# Designing a minibinder against a Bacteroidales four helix bundle protein

The target is a four helix bundle protein from Bacteroidales, possibly represented here by just one domain.

Target sequence: MNYENLPVYKATFDLLLFVYRNTTRMQREYRYTLAEETKRALQEVLVAIYRANLTAEKLPHIEEARRELVRVRTLFRLMRELKQLSKGQQALVVEGIAEISKQLAAWEKYVKKNKEGERGE

Starting binder sequence: MTLEDLEKLAAENPELGEKLELAIDYALVKKDGDDDDDDDDDDLEEYLEAVIKLSVEFVEKNPDADSVDALKAFKKIAKAQ

Structure prediction before any mutation:
């Protein structure tokens, strides 16, 4: 199916857009390092979601997305500590991460439940 | 509960750890309402330990709460501290 319609894809893409929109005026040294690393980590989450949608064996890709989300959260925390995000911006980031985390956890649970049902037969 | 105790709990329960990192991230947003670069580390650590303790209690009482629901509770906890 079209992965772009998945709520988790949309939430992740919106957070990636947030980074592109909100790091253009960051101090130059952080813009070329920290901001780029954050964009790359979010792109890896999107790629993992895309792969999970395309394959029957979804768990490894969902788990990869969750691992990359840990890296995303850490990079945003660092941006805030370095004063490169405002308080309001960081609050929006935390909300976005919570939404992505919710969707990945639900997807993982659904996939695990389906595998248990197959074995239980 | 200390931060060290949290690390042990998170290692035993990754889902709990993931939610508690949201609590920490939000608590840091609230505490950083002052623009002063010279934070008092003792006050911050005390604040975070209080938020973490109450957030752990919430998650333990509400094991089915998702990260969005948990974050809503963590915001209330952080504001009360």
């Amino acid at each position: 199916m079209n992965y772009e319609n998945l709520p988790v894809y949309k939430a992740t893409f919106d957070l990636l857009l947030f980074v592109y929109r909100n790091t253009t005026r960051m101090q130059r040294e952080y813009r070329y390092t920290l901001a780029e690393e954050t964009k790359r980590a979010l792109q890896e989450v999107l790629v993992a979601i895309y792969r999970a949608n395309l394959t029957a064996e979804k768990l490894p890709h969902i788990e990869e997305a969750r691992r990359e989300l840990v890296r995303v959260r850490t990079l945003f925390r660092l941006m805030r500590e370095l004063k490169q995000l405002s308080k309001g911006q960081q609050a929006l980031v935390v909300e976005g991460i919570a939404e992505i985390s919710k969707q990945l956890a639900a997807w993982e649970k659904y996939v695990k439940k389906n595998k248990e049902g197959e074995r239980g037969e | 509960m200390t931060l060290e105790d949290l690390e042990k709990l998170a290692a035993e329960n990754p889902e709990l750890g993931e939610k508690l990192e949201l609590a920490i991230d939000y608590a840091l947003v609230k505490k950083d309402g002052d623009d002063d670069d010279d934070d008092d580390d003792d006050d911050l650590e005390e604040y975070l330990e209080a938020v973490i303790k109450l957030s752990v209690e919430f998650v333990e009482k509400n094991p089915d709460a998702d990260s969005v629901d948990a974050l809503k509770a963590f915001k209330k906890i952080a504001k009360a501290q």

All the structures and binding effects below were inferred by computation, and none was observed experimentally.

## 1. Gly33Val + Ser67Trp

This candidate ranked far worse than the starting design. In the binder, Gly33 sat in a loop and only grazed target Lys87, while Ser67 on helix 4 rested against target Ala98 and Lys102 and hydrogen-bonded to Ser101. No reliable complex was predicted after the changes. Valine restricts a loop's backbone, and tryptophan replaces a small hydroxyl with a bulky ring, so either could have been responsible.

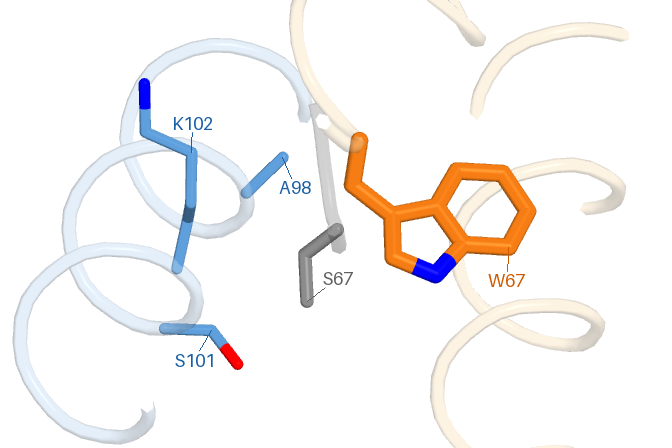
Ser67Trp near target Ala98, Ser101 and Lys102, with the old side chain in gray, the new one in orange and target residues in blue. Here and below, any dashes link polar atoms that lie close in one sampled model; the text follows the consensus of the predictions, so the two can differ.

## 2. Glu18Asp + Asp25Trp

Together, these helix 2 changes were expected to hurt badly. Glu18 had formed a salt bridge with target Arg66 and a hydrogen bond with Ser101. Asp25 had lain against target Arg73 and paired with Arg77. Shortening one acid and replacing the other with an aromatic ring may have weakened the charge pairing along this helix, and the binder's placement became uncertain.

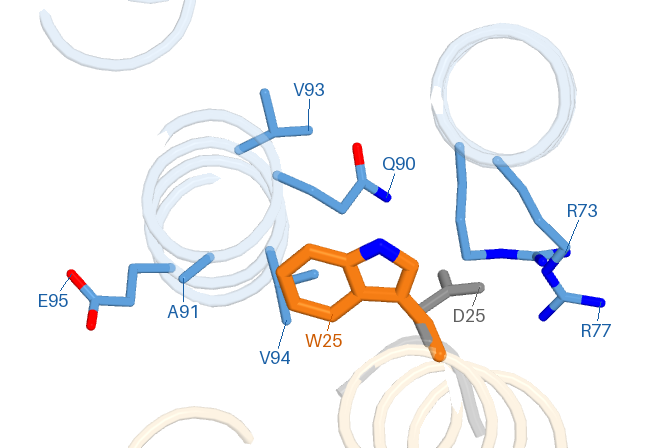
Asp25Trp overlaid on the earlier design's pose, with target residues including Arg73, Arg77 and Val94.

## 3. Glu18Thr + Glu21Ile

The pair heavily underperformed the starting design in silico. Like Glu18, binder Glu21 had faced arginine, touching target Arg73 and forming a salt bridge with Arg77. Neither threonine nor isoleucine carries a charge, and both are less suited to a helix than glutamate. Those losses could explain why no convincing binding mode emerged, though their effects could not be separated.

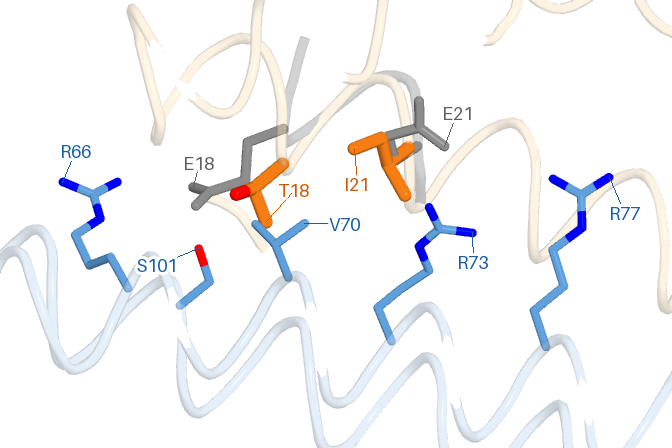
Glu18Thr + Glu21Ile, with target residues including Arg66, Arg73, Arg77 and Ser101.

## 4. Leu22Ser + Val29Trp

Here the ranking was much worse than the start. On binder helix 2, Leu22 had covered the nonpolar target residues Ile97 and Ala98, and Val29 had nestled against target Lys87 and Gln90. Serine offers little hydrophobic surface, while tryptophan needs much more room than valine. A gap at one site, crowding at the other, or both might account for the lack of a dependable complex.

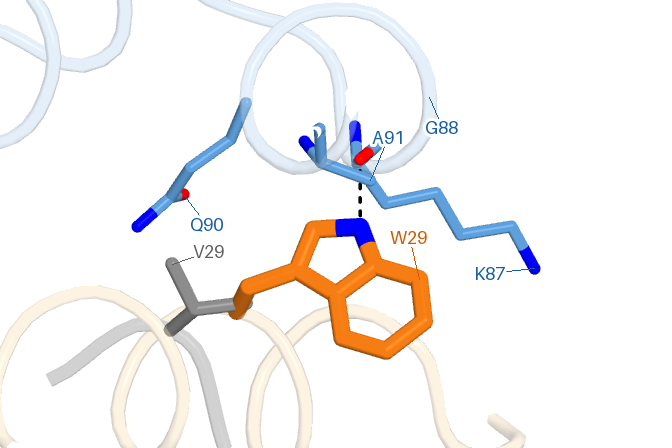
Val29Trp beside target Lys87, Gly88, Gln90 and Ala91.

## 5. Asp69Glu

Asp69Glu outperformed the start in silico and was carried forward as the best design so far. This helix 4 position had no lasting contact with the target before or after, and elsewhere binder Asp32 lost its salt bridge to target Lys83. The contacts therefore did not explain the gain. Glutamate generally suits helices better than aspartate, so it may have steadied helix 4 while preserving the charge.

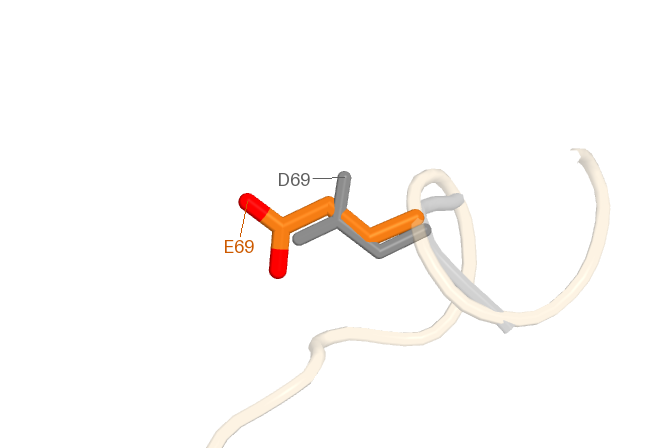
Asp69Glu, with no target residue near enough to be drawn.

## 6. Ser67His

Added to the Asp69Glu design, Ser67His ranked far worse. The serine had fitted against target Ala98 and Lys102, with its hydrogen bond directed to Ser101. Histidine can also hydrogen-bond, but its ring places the polar atoms farther from the backbone. This version of the binder may have been unable to accommodate that geometry, as it had no well-defined position on the target.

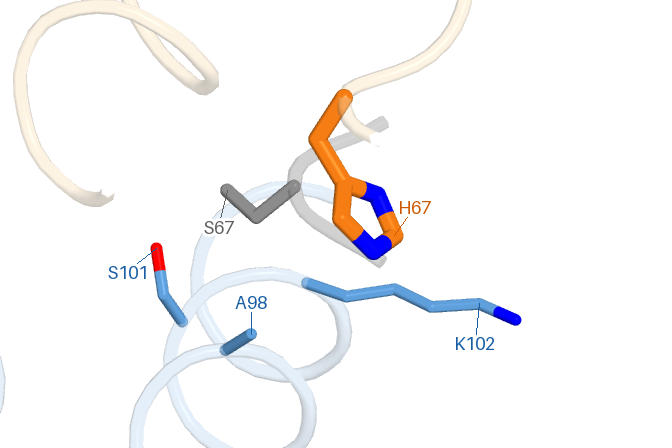
Ser67His superimposed on the earlier design's pose, near target Ala98, Ser101 and Lys102.

## 7. Asp5Glu

This candidate ranked about level with the best design so far and was not kept. Neither acid at this helix 1 position engaged the target consistently. The same substitution had been favorable at binder position 69, so trading aspartate for glutamate in a helix did not automatically bring a gain.

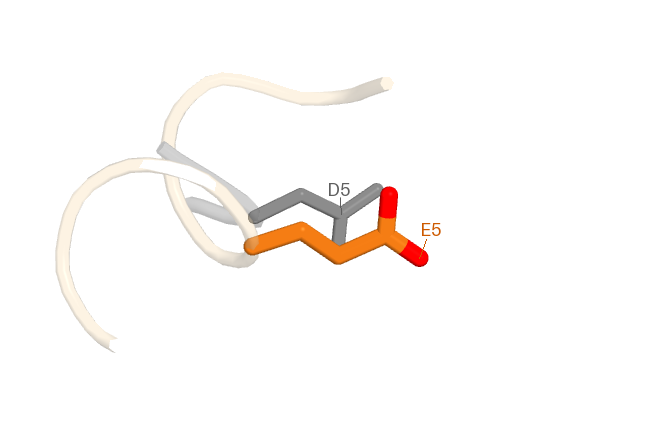
Asp5Glu, which has no target residue close enough to show.

## 8. Asp25Gln

On its own, Asp25Gln was expected to hurt considerably. Binder Asp25 had sat against target Arg73 and formed a salt bridge with Arg77. Glutamine is still polar, but it is longer and neutral. No credible complex was found, which suggested that hydrogen-bonding ability alone could not replace a compact acid beside these arginines.

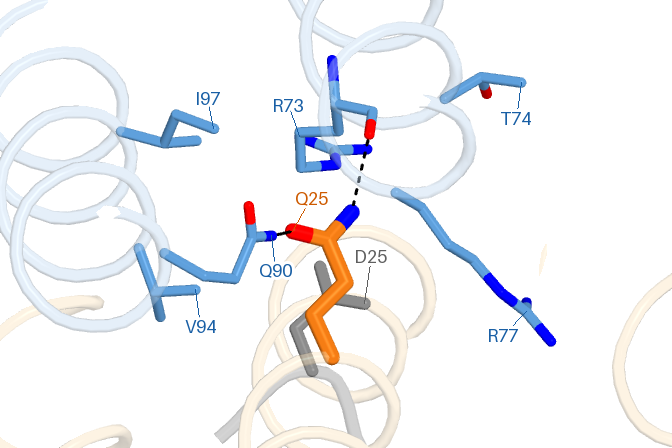
Asp25Gln among target residues including Arg73, Arg77 and Gln90.

## 9. Ser67Lys

Lysine at binder position 67 underperformed the best design so far by a wide margin in silico. It removed the hydroxyl that had bonded to target Ser101 and put a long, positive side chain next to target Lys102. Charge repulsion or the lost hydrogen bond could have contributed, but the predicted arrangement was too uncertain to tell.

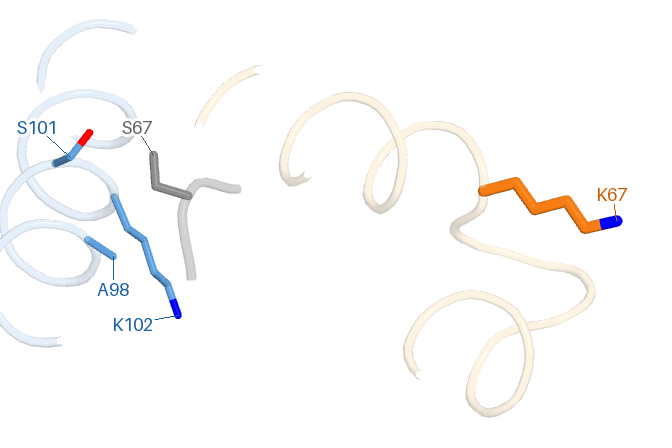
Ser67Lys laid over the earlier design's pose, with target Ala98, Ser101 and Lys102.

## 10. Lys75Arg

Conservative as it looked, Lys75Arg ranked much worse. Lys75, on binder helix 4, had leaned against target Glu95 and formed a salt bridge with it. Arginine keeps the positive charge, so the old contacts did not explain why the complex could no longer be placed reliably. Its broader, flatter tip may have fitted less well.

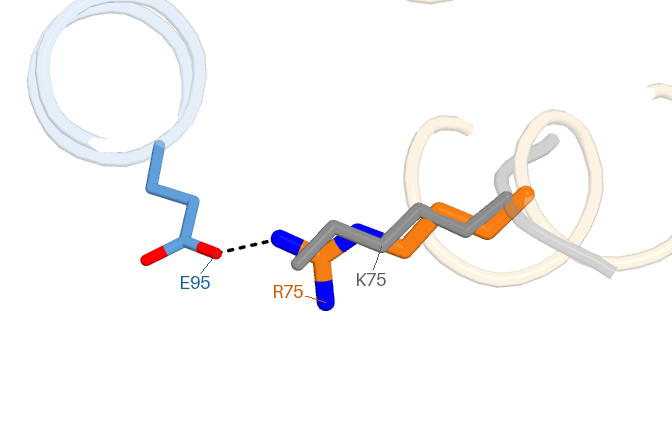
Lys75Arg next to target Glu95.

## 11. Val29Asp

A large drop in silico followed Val29Asp. An acid might seem a natural partner for target Lys87, but the binder's valine had supplied nonpolar contact with that residue and Gln90. Aspartate is costly to shield from water and is a poor helix former. No trustworthy pose remained, suggesting that this spot favored modest hydrophobic packing over an extra charge.

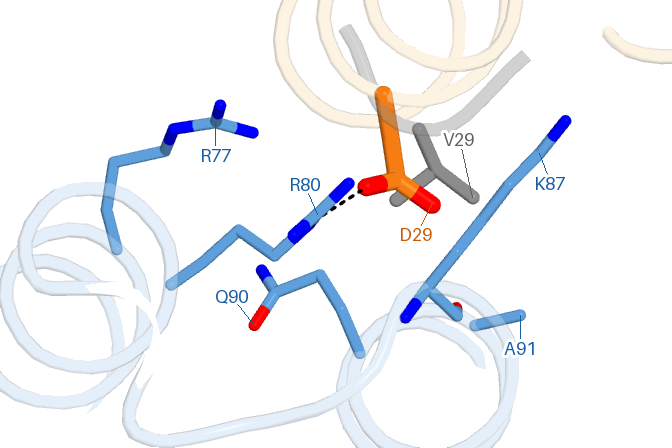
Val29Asp with target residues including Lys87, Gln90 and Ala91.

## 12. Leu6Lys

Leu6Lys was expected to help, and it joined Asp69Glu in the best design so far. Neither leucine nor lysine at this helix 1 position stayed in contact with the target. On helix 2, however, binder Leu28 came to rest against target Arg77, while binder Glu21 lost its salt bridge to that arginine. This hinted at an indirect adjustment of the interface, although the contacts gave no clear reason for the gain.

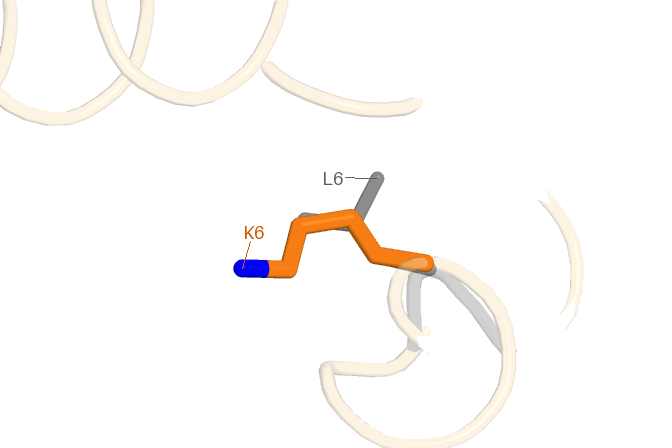
Leu6Lys, too far from the target for any of its residues to be drawn.

## 13. Glu15Asp

Against the newly updated design, Glu15Asp ranked far worse. Glu15, on binder helix 2, had reached target Arg66 to form a salt bridge. Aspartate has the same charge but is a methylene group shorter. The loss of a well-defined complex suggested that reach, or glutamate's greater preference for helices, mattered here as well as charge.

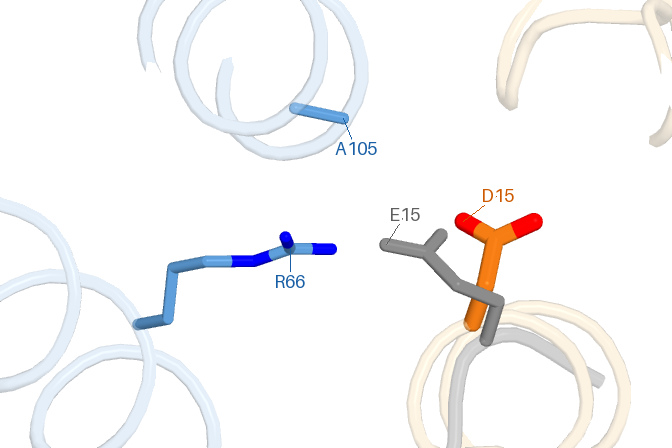
Glu15Asp near target Arg66 and Ala105.

## 14. Asp25Tyr

This change was expected to hurt severely. In the best design so far, binder Asp25 formed salt bridges with target Arg73 and Arg77. Tyrosine can stack against arginine, but it is bulky and lacks the negative charge, and no settled binding mode was predicted. As with glutamine and the earlier tryptophan candidate, a larger neutral residue seemed a poor substitute for the acid.

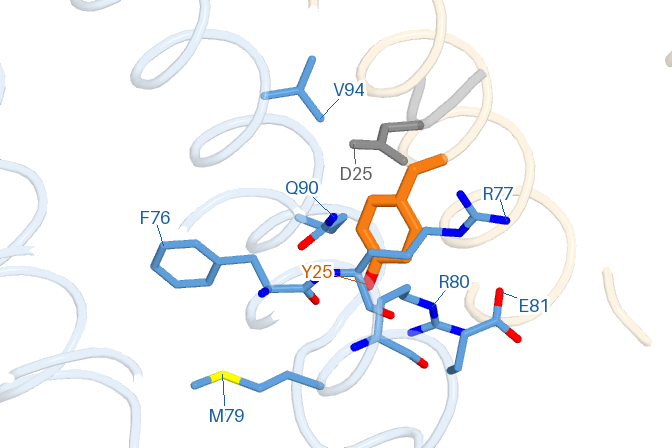
Asp25Tyr overlaid on the earlier design's pose, with target residues including Arg77, Arg80 and Gln90.

## 15. Asp25Gln + Val29Trp

The combination greatly underperformed the best design so far in silico. It removed the charge that paired with target Arg73 and Arg77 and enlarged the side chain facing target Lys87 and Gln90. Again, the binder could not be positioned with confidence. Asp25Gln alone had been enough to cause that in an earlier design, so this result said little about the tryptophan itself.

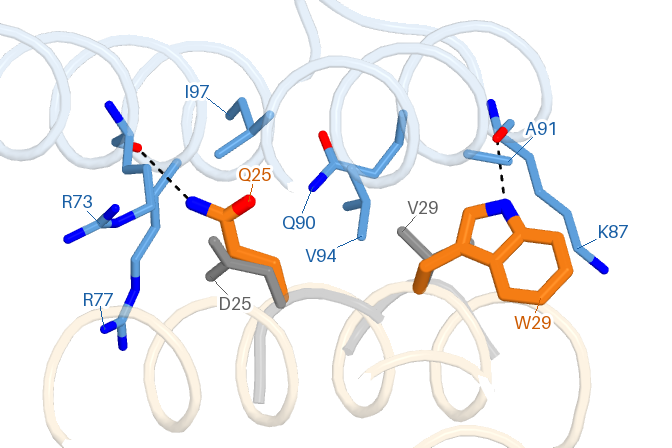
Asp25Gln + Val29Trp, with target residues including Arg73, Arg77, Lys87 and Gln90.

## 16. Leu22Glu

With Leu22Glu, the binder ranked much worse. Although the target offered many basic residues, Leu22 had faced a hydrophobic patch formed by target Ile97 and Ala98. A carboxylate there would probably give up water without finding a good partner. No persuasive complex was predicted, in keeping with the earlier candidate that put a polar serine here.

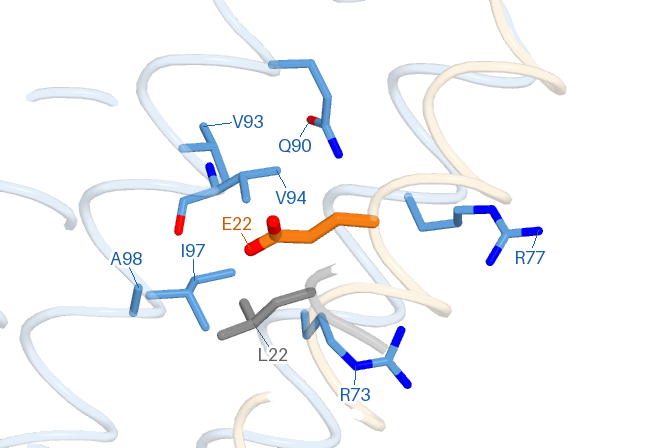
Leu22Glu superimposed on the earlier design's pose, with target residues including Val94, Ile97 and Ala98.

## 17. Ser67Ala

Trimming Ser67 to alanine was expected to hurt a great deal. At this stage, the binder's serine touched target Ala98 and hydrogen-bonded to Ser101. Alanine removes only the hydroxyl, so crowding was an unlikely reason for the uncertain pose. More plausibly, it gave up a polar contact and added no surface in return.

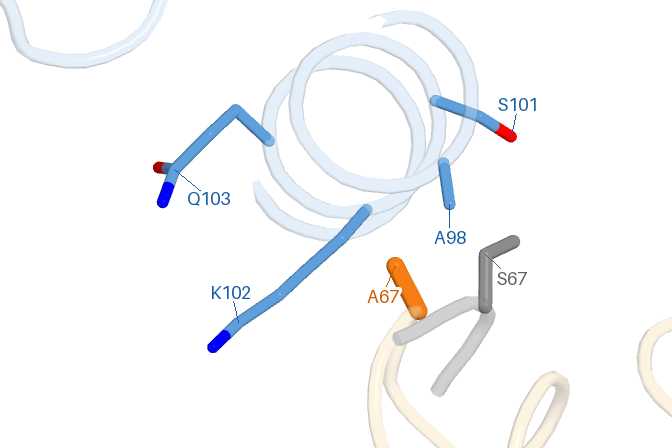
Ser67Ala laid onto the earlier design's pose, near target Ala98, Ser101, Lys102 and Gln103.

## 18. Tyr26Trp + Ser67His

This pair outperformed the best design so far in silico, and both changes were kept. On binder helix 2, Tyr26 had only brushed target Val94, whereas the larger tryptophan lay against Ala91 and Val94. His67 gave up the serine's hydrogen bond but made close contact with target Ala98, Ser101 and Lys102. Elsewhere, binder Glu15 gained a salt bridge to target Lys109, and binder Glu18 lost its hydrogen bond to target Ser101.

Ser67His had ranked far worse in candidate 6, which lacked both Trp26 and Lys6. Either might have altered how the binder sat enough to accommodate the ring. Better hydrophobic coverage by Trp26 was a plausible benefit, but Tyr26Trp was never tried alone, so the gain could be credited only to the pair.

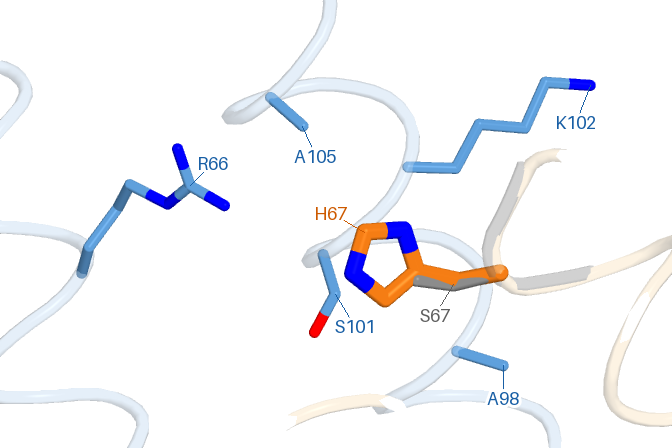
Ser67His with target Arg66, Ala98, Ser101, Lys102 and Ala105.

## 19. Ser55Ala

Ser55Ala made little difference to the ranking and was not adopted. The position lay on binder helix 3, and neither side chain had a persistent contact with the target. Alanine usually favors helices, but any such benefit did not show in the predicted binding.

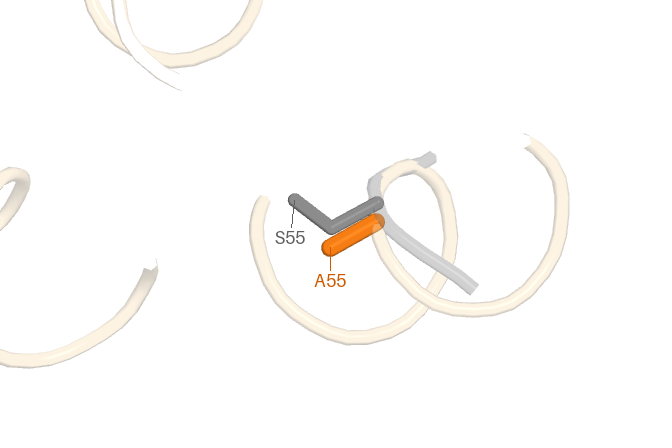
Ser55Ala, with no target residue within drawing range.

## What the predictions favor for this target

The best design overall came from candidate 18 and carried Leu6Lys + Tyr26Trp + Ser67His + Asp69Glu. It ranked far better than the start, and its interface was predicted with confidence.

Final binder sequence: MTLEDKEKLAAENPELGEKLELAIDWALVKKDGDDDDDDDDDDLEEYLEAVIKLSVEFVEKNPDADHVEALKAFKKIAKAQ

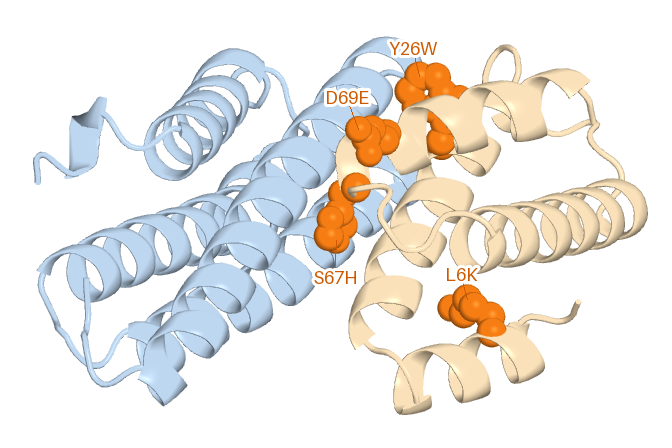
The whole final complex, with the target in pale blue, the binder in pale orange and the side chains that differ from the start as orange spheres.

The predictions favored acids along binder helix 2, facing the target's basic residues. In the final model, Glu15 paired with target Arg66 and Lys109, Glu18 with Arg66, Glu21 with Arg73, and Asp25 with Arg77. In the binder's loops, Asp35 paired with target Arg80 and touched Lys83, Asp66 paired with target Lys102, and Gly33 made a backbone hydrogen bond to target Lys87. The charges were reversed at target Glu95, which paired with binder Lys75.

Alongside these charges, the models favored nonpolar side chains that matched the available space. Binder Leu22 covered target Ile97 and Ala98, Trp26 covered Ala91 and Val94, and Val29 met Lys87, Gln90 and Ala91. From helix 4, Val68 lay against target Ala98, Glu99 and Lys102, and Leu71 against Val94, Glu95 and Ala98. Binder position 67 depended on context, with serine favored in the earlier designs and histidine accommodated alongside Trp26 and Lys6.

The predictions argued against larger neutral residues at binder position 25, added negative charge at 22 or 29, and lysine or alanine at 67. Even the charge-preserving Glu15Asp and Lys75Arg were strongly disfavored, so side-chain length and shape appeared to matter too. Away from the interface, Lys6 and Glu69 were favored, probably through indirect effects on the binder.